# Side-chain swaps in a nanobody modelled against an actinomycete carrier domain-containing protein

Target sequence: MGTSTENASVEQQLLSFLEERTKTPWTPDRDLFADGGLSSLFAMELVVHLESTYDIMVAGPDLQLTNFRTVNAMVAMVDRLRQAAGE

Starting nanobody: EVQLVESGGGLVQPGGSLRLSCAASGVTLIILRTGWFRQAPGKGREFVATHTKFGSYDRTNYADSVKGRFTISRDNAGNSVYLQMNSLRAEDTAVYYCLFGLVDLGPDLRSYEYWGQGTQVTVSS

In silico complex, binder last:
């Protein structure tokens, strides 16, 4: 794996991060917070992780649990915020 | 009720320095983020600097236009944030607003953003 192929998708990167931190495999549509799953404290860890990894700012209307419930939701938010920052 | 009071603005010559302060009262939630934004006449609000602190995470971010000249800092005991502005230029002229971003870690993640009323910084010879 060379440096020119650092383009693992945001989805793949987030799934790897979650597996490392929780010691549990995740799917892109699995709810992180359902049934006594991860806490809102972990959602804040996700906020800081996403900001540092993708050079975005998650603030205001985006800082809500629905944007972090699934990897799919986070990917959609990250893609939107990266496009806005690139403008 | 959260209230923010900015101070430290004023008129300064190019190359000079100012230190802005923003003190928060009534804060009962976790302060996730503090920061400074500015707005020049006829322009939109522009990001200047933020400090995000949560657990062991501690990160500052700066707009490219101010890197190396401005420094954000925070007094945890007093719920105050500061912006040290050095090597000021005419283009730094703006109203500067402080931001406190608070979070509530209940069953639903809730966030609240509080903005100061602004303090004028004018850089002119």
């Amino acid at each position: 794996m060379g440096t020119s192929t650092e383009n693992a998708s945001v989805e793949q990167q987030l799934l790897s991060f979650l597996e490392e931190r929780t010691k549990t495999p995740w799917t892109p549509d699995r709810d992180l917070f359902a049934d006594g799953g991860l806490s809102s404290l972990f959602a804040m860890e996700l906020v800081v992780h996403l900001e540092s990894t993708y050079d975005i700012m998650v603030a205001g209307p985006d800082l809500q649990l629905t944007n972090f419930r699934t990897v799919n939701a986070m990917v959609a938010m990250v893609d939107r915020l990266r496009q806005a920052a690139g403008e | 009720e959260v209230q923010l009071v900015e101070s430290g603005g004023g008129l300064v010559q190019p190359g000079g320095s100012l230190r802005l302060s923003c003190a928060a009262s009534g804060v009962t939630l976790i302060i996730l983020r503090t920061g400074w934004f500015r707005q020049a006449p006829g322009k939109g609000r522009e990001f200047v600097a933020t400090h995000t602190k949560f657990g062991s995470y501690d990160r500052t971010n700066y707009a490219d236009s101010v890197k190396g000249r401005f420094t954000i800092s925070r007094d945890n005991a007093g719920n105050s944030v500061y912006l040290q502005m050095n090597s000021l230029r005419a283009e730094d002229t703006a109203v500067y607003y402080c931001l406190f971003g608070l979070v509530d870690l209940g069953p639903d993640l809730r966030s609240y953003e509080y903005w100061g009323q602004g303090t004028q910084v004018t850089v002119s010879s």

The target site was largely helical, combining nonpolar residues (Leu41, Met44, Val47, Val48) with Ser40, Glu51 and a loop that included Met57, Val58 and Leu63. All structures and binding verdicts were computed, not measured. Nanobody numbering is sequential. Each mutant was built from and compared with the current lead, initially the starting nanobody, which changed only where stated.

## p.Leu109Phe

Leu109 in CDR3 lay against target Met44, Leu63, Gln64 and Leu65. With phenylalanine there, the mutant ranked lower. It could not be docked reliably, perhaps because a rigid ring fitted poorly where leucine had sat.

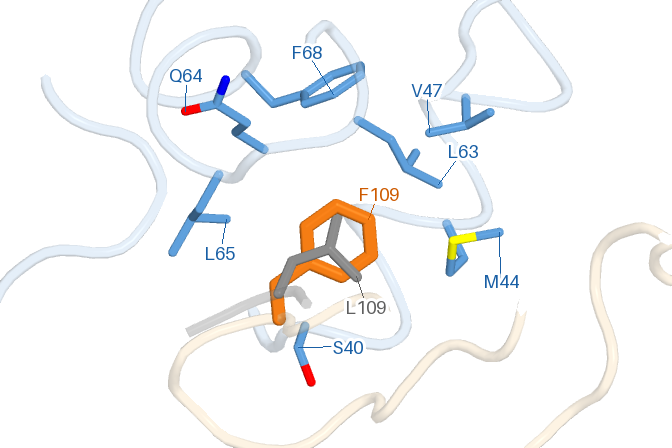
The p.Leu109Phe swap near target Met44, Leu63 and Leu65, with the old side chain gray, the new one orange and target residues blue. These views use one predicted model apiece and draw its polar contacts as dashes; the text goes by what most predictions agree on, which may be fewer bonds.

## p.Leu105Asp

CDR3 Leu105 touched target Ser40 and Leu41, and its backbone hydrogen-bonded to Ser40. Aspartate reduced predicted binding. The pose was uncertain, but a charge beside nonpolar Leu41 was plausibly unfavorable.

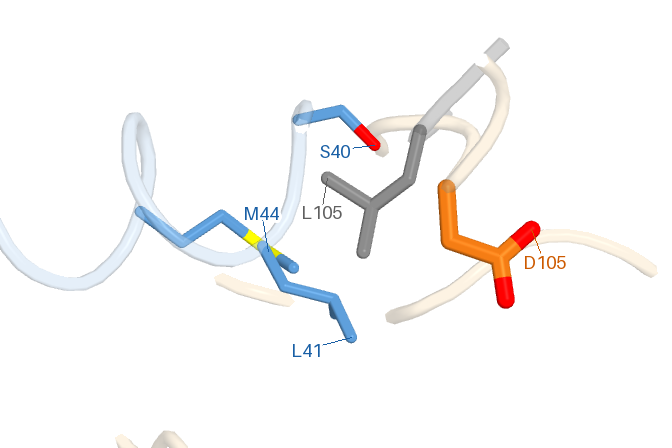
The p.Leu105Asp swap with target Ser40, Leu41 and Met44.

## p.Phe54Leu and p.Val103Ser

Phe54 in CDR2 covered target Leu41 and Met44, and Val103 in CDR3 also met Met44. The double mutant was predicted to bind worse and gave no dependable pose. Both swaps removed hydrophobic surface, so either could have been responsible.

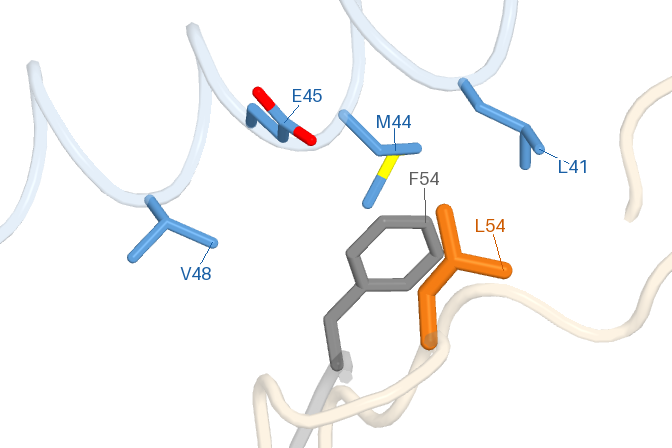
The p.Phe54Leu swap with target Leu41, Met44 and Val48.

## p.Arg33Trp and p.Ser111Asp

CDR1 Arg33 formed a salt bridge with target Glu51, touched Met57 and hydrogen-bonded to the Val58 backbone. CDR3 Ser111 rested against target Leu63 and bonded to its backbone. Together, the swaps were predicted to diminish binding, and the pose was unresolved. Tryptophan cannot form a salt bridge, although the aspartate may also have contributed.

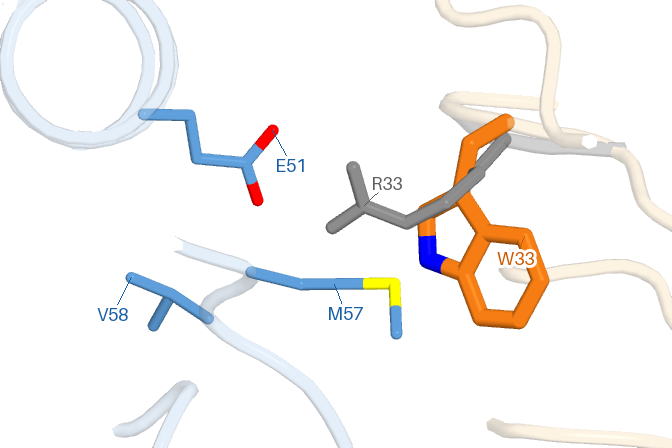
The p.Arg33Trp swap, overlaid on the earlier pose, with target Glu51, Met57 and Val58.

## p.Gly101Leu

Gly101 in CDR3 made no lasting target contact. The leucine mutant ranked higher and became the current lead. Its side chain reached target Gly60 and Leu63, probably filling space that glycine had left empty.

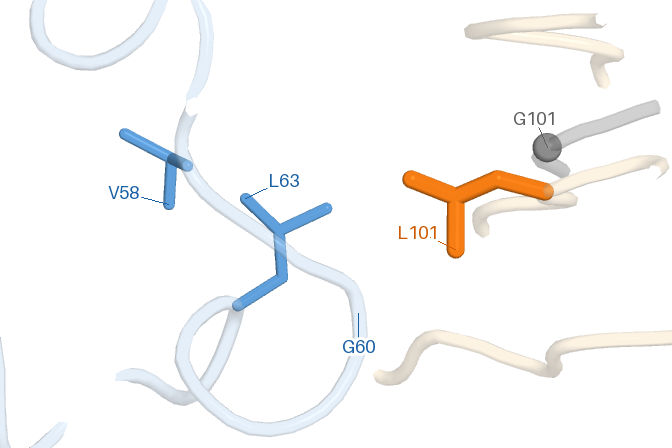
The p.Gly101Leu swap with target Val58, Gly60 and Leu63.

## p.Leu109Trp and p.Ser111Phe

Both binder residues touched target Leu63. Leu109 also met Met44, Gln64 and Leu65, while Ser111 hydrogen-bonded to the Gly60 and Leu63 backbones. Predicted binding was sharply reduced, and no reliable complex emerged. The two large rings may have crowded the target loop, but their effects were not separated.

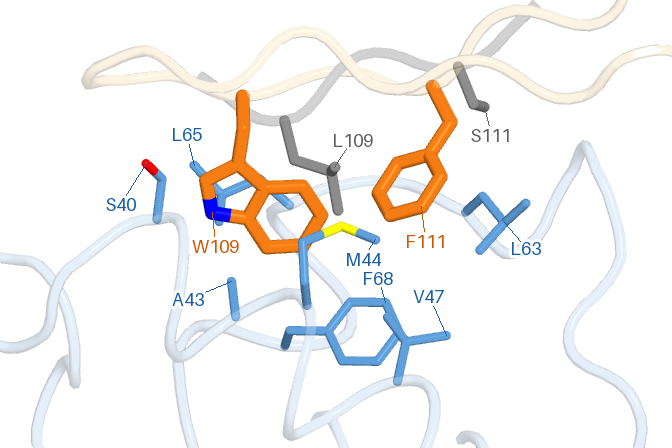
The p.Leu109Trp and p.Ser111Phe swaps with target Met44, Leu63 and Leu65.

## p.Leu32Tyr

Leu32 in CDR1 touched target Met44. Tyrosine was predicted to boost binding, and this mutant became the current lead. The new residue spanned target Met44, Val47, Val48 and Glu51 and hydrogen-bonded to Glu51. A ring tipped with a hydroxyl seemed well suited to a nonpolar patch edged by an acid. Elsewhere, binder Val103 gained contact with target Met44, and binder Leu109 lost target Gln64.

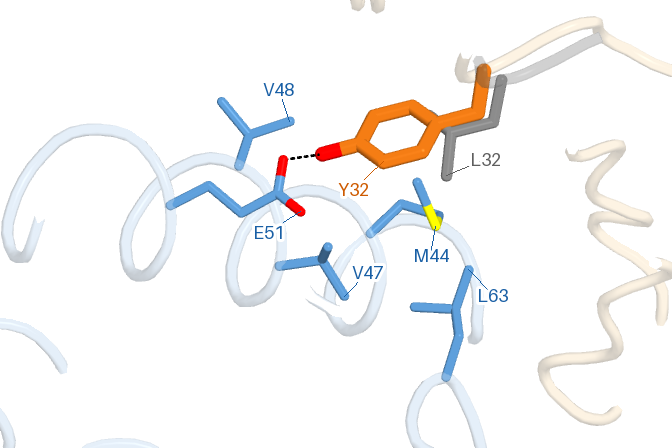
The p.Leu32Tyr swap with target Met44, Val47, Val48 and Glu51.

## p.Ser111Asp

Binder Ser111, which hydrogen-bonded to the backbones of target Gly60 and Leu63, was now changed alone. The mutant was expected to be a much weaker binder, and its placement was uncertain. Aspartate is larger and, when charged, cannot donate a side-chain hydrogen bond, so it probably sat badly against backbone carbonyls.

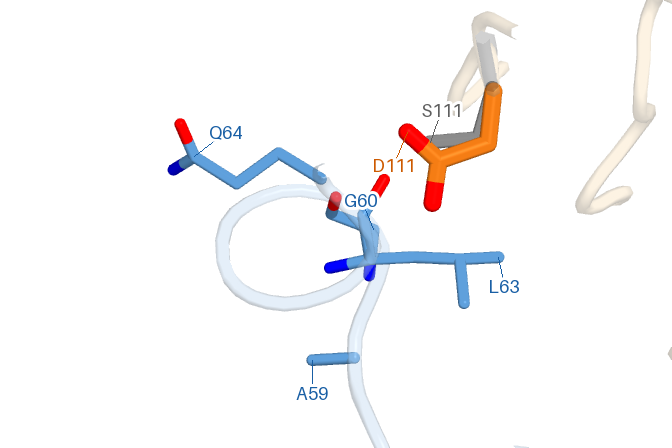
The p.Ser111Asp swap, overlaid on the earlier pose, with target Gly60, Leu63 and Gln64.

## p.Leu105Ser and p.Leu109Lys

In the current lead, Leu105 contacted target Leu41 and Met44 and bonded to Ser40 through its backbone, while Leu109 met target Ala43 and Met44. The double mutant ranked far lower, without a trustworthy pose. Losing nonpolar cover around Met44 was a likely cause, though neither swap was isolated.

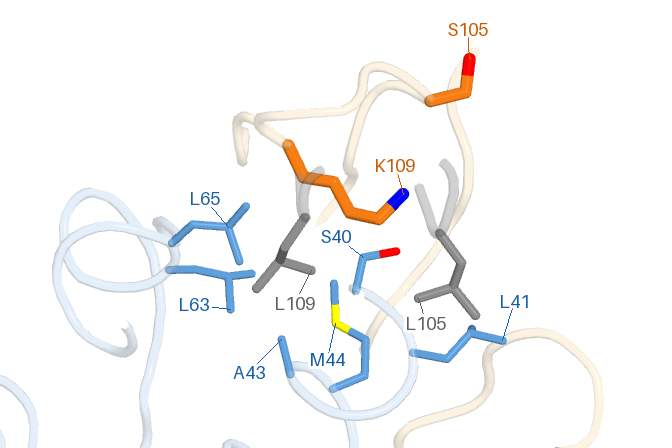
The p.Leu105Ser and p.Leu109Lys swaps with target Leu41, Ala43 and Met44.

## p.Pro107Ala

CDR3 Pro107 only grazed target Ser40. Alanine left predicted binding essentially unchanged and was not kept. Its backbone hydrogen-bonded to Ser40, but this apparently peripheral bond brought no clear gain.

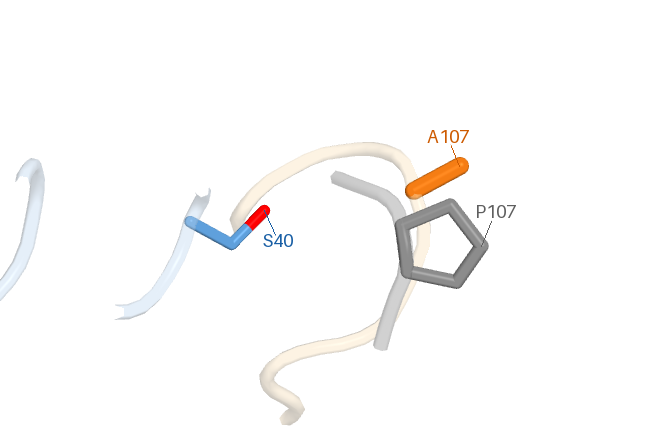
The p.Pro107Ala swap with target Ser40.

## p.Phe54Leu

Binder Phe54, by now touching target Leu41, Met44 and Val48, was replaced on its own. The mutant was predicted to bind much worse. Leucine retained only Met44, suggesting that the ring's breadth mattered as well as its hydrophobicity. Binder Tyr32 and Tyr57 also lost packing with target Glu51 and Ser52, respectively, although binder Leu109 gained target Leu65.

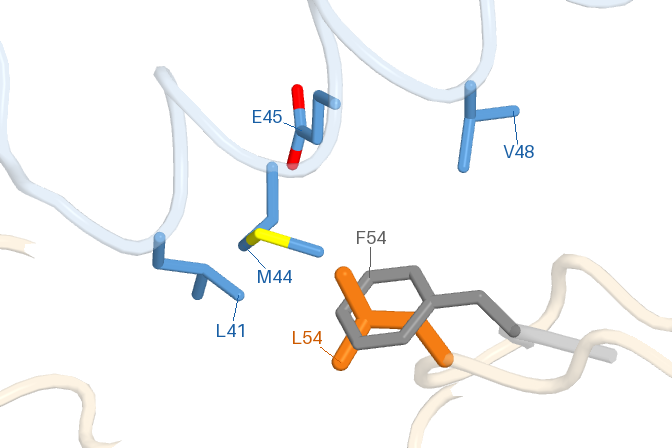
The p.Phe54Leu swap with target Leu41, Met44 and Val48.

## p.Leu101Ala

Binder Leu101 lay against target Gly60 and Leu63. Shortening it to alanine greatly reduced predicted binding. Alanine kept no stable contact, and binder Tyr32 lost its hold on target Val47 and Glu51, including the hydrogen bond. Leucine's reach may therefore have steadied the neighboring interface too.

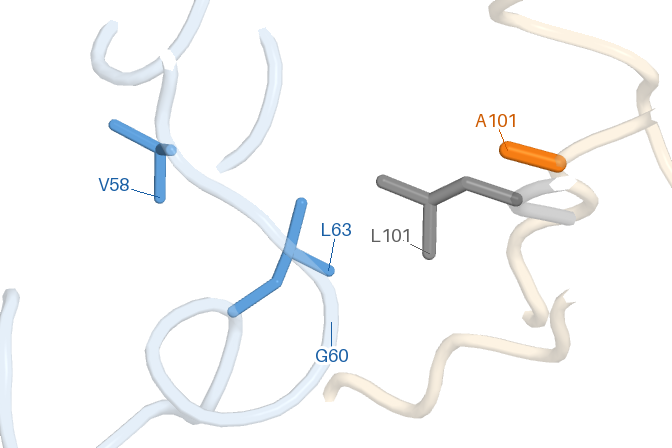
The p.Leu101Ala swap with target Val58, Gly60 and Leu63.

## p.Leu105Ile and p.Ser111Gly

Binder Leu105 touched target Leu41 and Met44, with a backbone bond to Ser40, and binder Ser111 bonded to the target's Gly60 and Leu63 backbones. Predicted binding improved, making this mutant the current lead.

Ile105 nestled against target Ser40, Leu41 and Met44 without the backbone bond, while Gly111 made a main-chain hydrogen bond with target Leu63. Binder Arg59 lost its salt bridge to target Asp55, and binder Leu101 lost target Gly60. Isoleucine's shape or a closer approach by glycine might have helped, but neither could be credited alone.

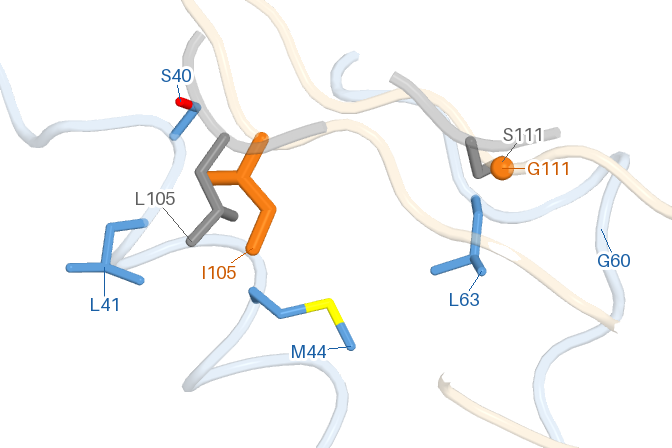
The p.Leu105Ile and p.Ser111Gly swaps with target Ser40, Leu41, Met44, Gly60 and Leu63.

## p.Gly111Gln

Binder Gly111 was paired backbone to backbone with target Leu63. With glutamine, the mutant ranked far lower. Gln111 touched target Gly60 and Leu63 and bonded to the Gly60 backbone, and binder Arg59 regained bonds to target Glu51 and Asp55. However, the main-chain pairing disappeared, binder Leu101 traded target Leu63 for Gly60, and binder Tyr32 lost packing with target Glu51. The longer side chain probably displaced more valuable contacts than it added.

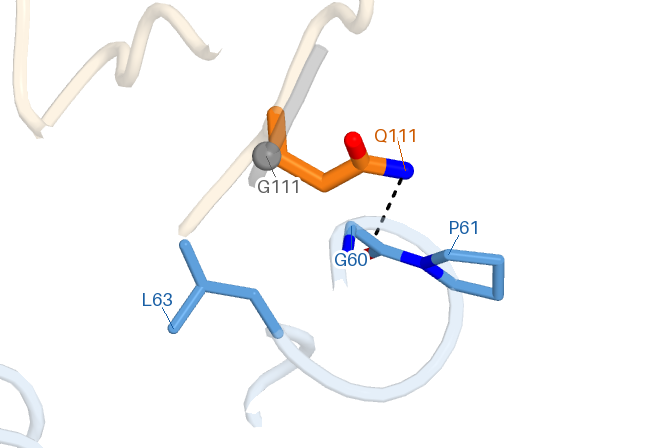
The p.Gly111Gln swap with target Gly60, Pro61 and Leu63.

## p.Gly106Asp

The backbone of CDR3 Gly106 hydrogen-bonded to target Ser40. The aspartate mutant ranked about level and was set aside. Asp106 made no persistent contact, but the backbones of binder Ile105 and Pro107 took over bonding to Ser40, which may have compensated. Binder Asp108 also gained target Leu65, while Ile105 lost target Met44.

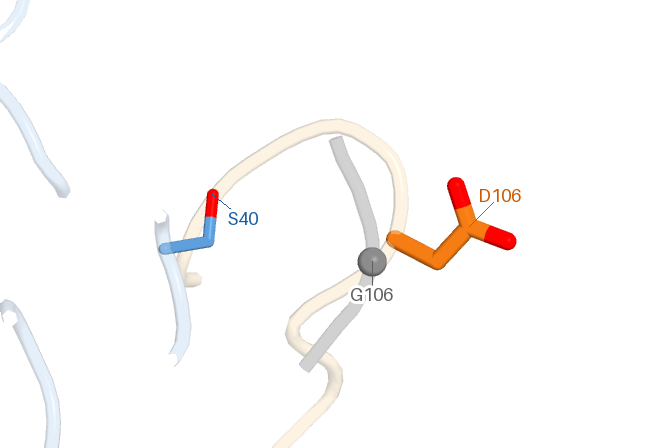
The p.Gly106Asp swap with target Ser40.

## p.Asp108Glu

CDR3 Asp108 lightly brushed target Ser40 and Leu65. Glutamate was predicted to bind about as well and was not adopted. It remained equally marginal, as might be expected of a like-charged swap at the rim. The salt bridge from binder Arg59 to target Asp55 returned without evident benefit.

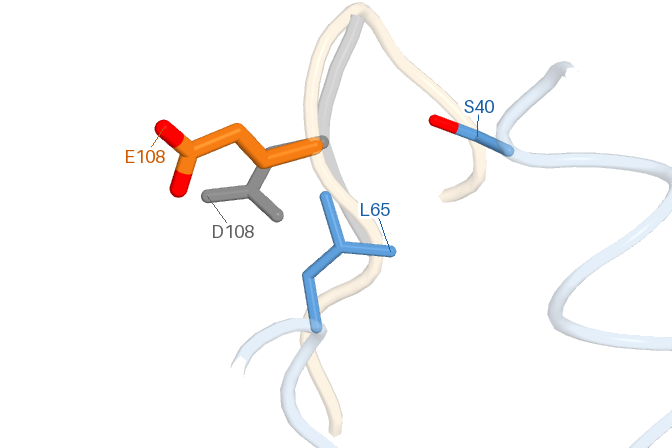
The p.Asp108Glu swap with target Ser40 and Leu65.

## The final design and the target's preferences

The best design carried p.Leu32Tyr, p.Gly101Leu, p.Leu105Ile and p.Ser111Gly. It ranked far higher than the starting nanobody, and its interface was predicted with moderate confidence.

Final nanobody: EVQLVESGGGLVQPGGSLRLSCAASGVTLIIYRTGWFRQAPGKGREFVATHTKFGSYDRTNYADSVKGRFTISRDNAGNSVYLQMNSLRAEDTAVYYCLFLLVDIGPDLRGYEYWGQGTQVTVSS

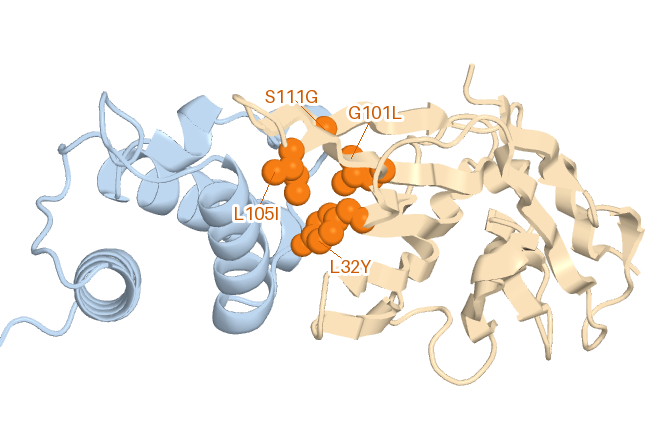
The final complex, with the target pale blue, the binder pale orange and side chains differing from the start as orange spheres.

The predictions favored broad hydrophobic cover of the target helix around Met44. That meant tyrosine at binder position 32, also reaching target Glu51, phenylalanine at 54, and leucine or isoleucine at 105. At position 109, leucine fared better than phenylalanine. Against target Leu63, they favored leucine at binder position 101 and a small residue, glycine or serine, at 111. Binder Arg33, paired with target Glu51, and Val103, against target Met44, stayed in the interface but were never changed alone.

The swaps to avoid, according to the predictions, were those that shrank binder residues 54 or 101, put a charge at 105, added a ring at 109, or placed a larger or acidic side chain at 111. The swaps tried at 106 to 108 made little difference, and added hydrogen bonds or salt bridges did not by themselves ensure better predicted binding.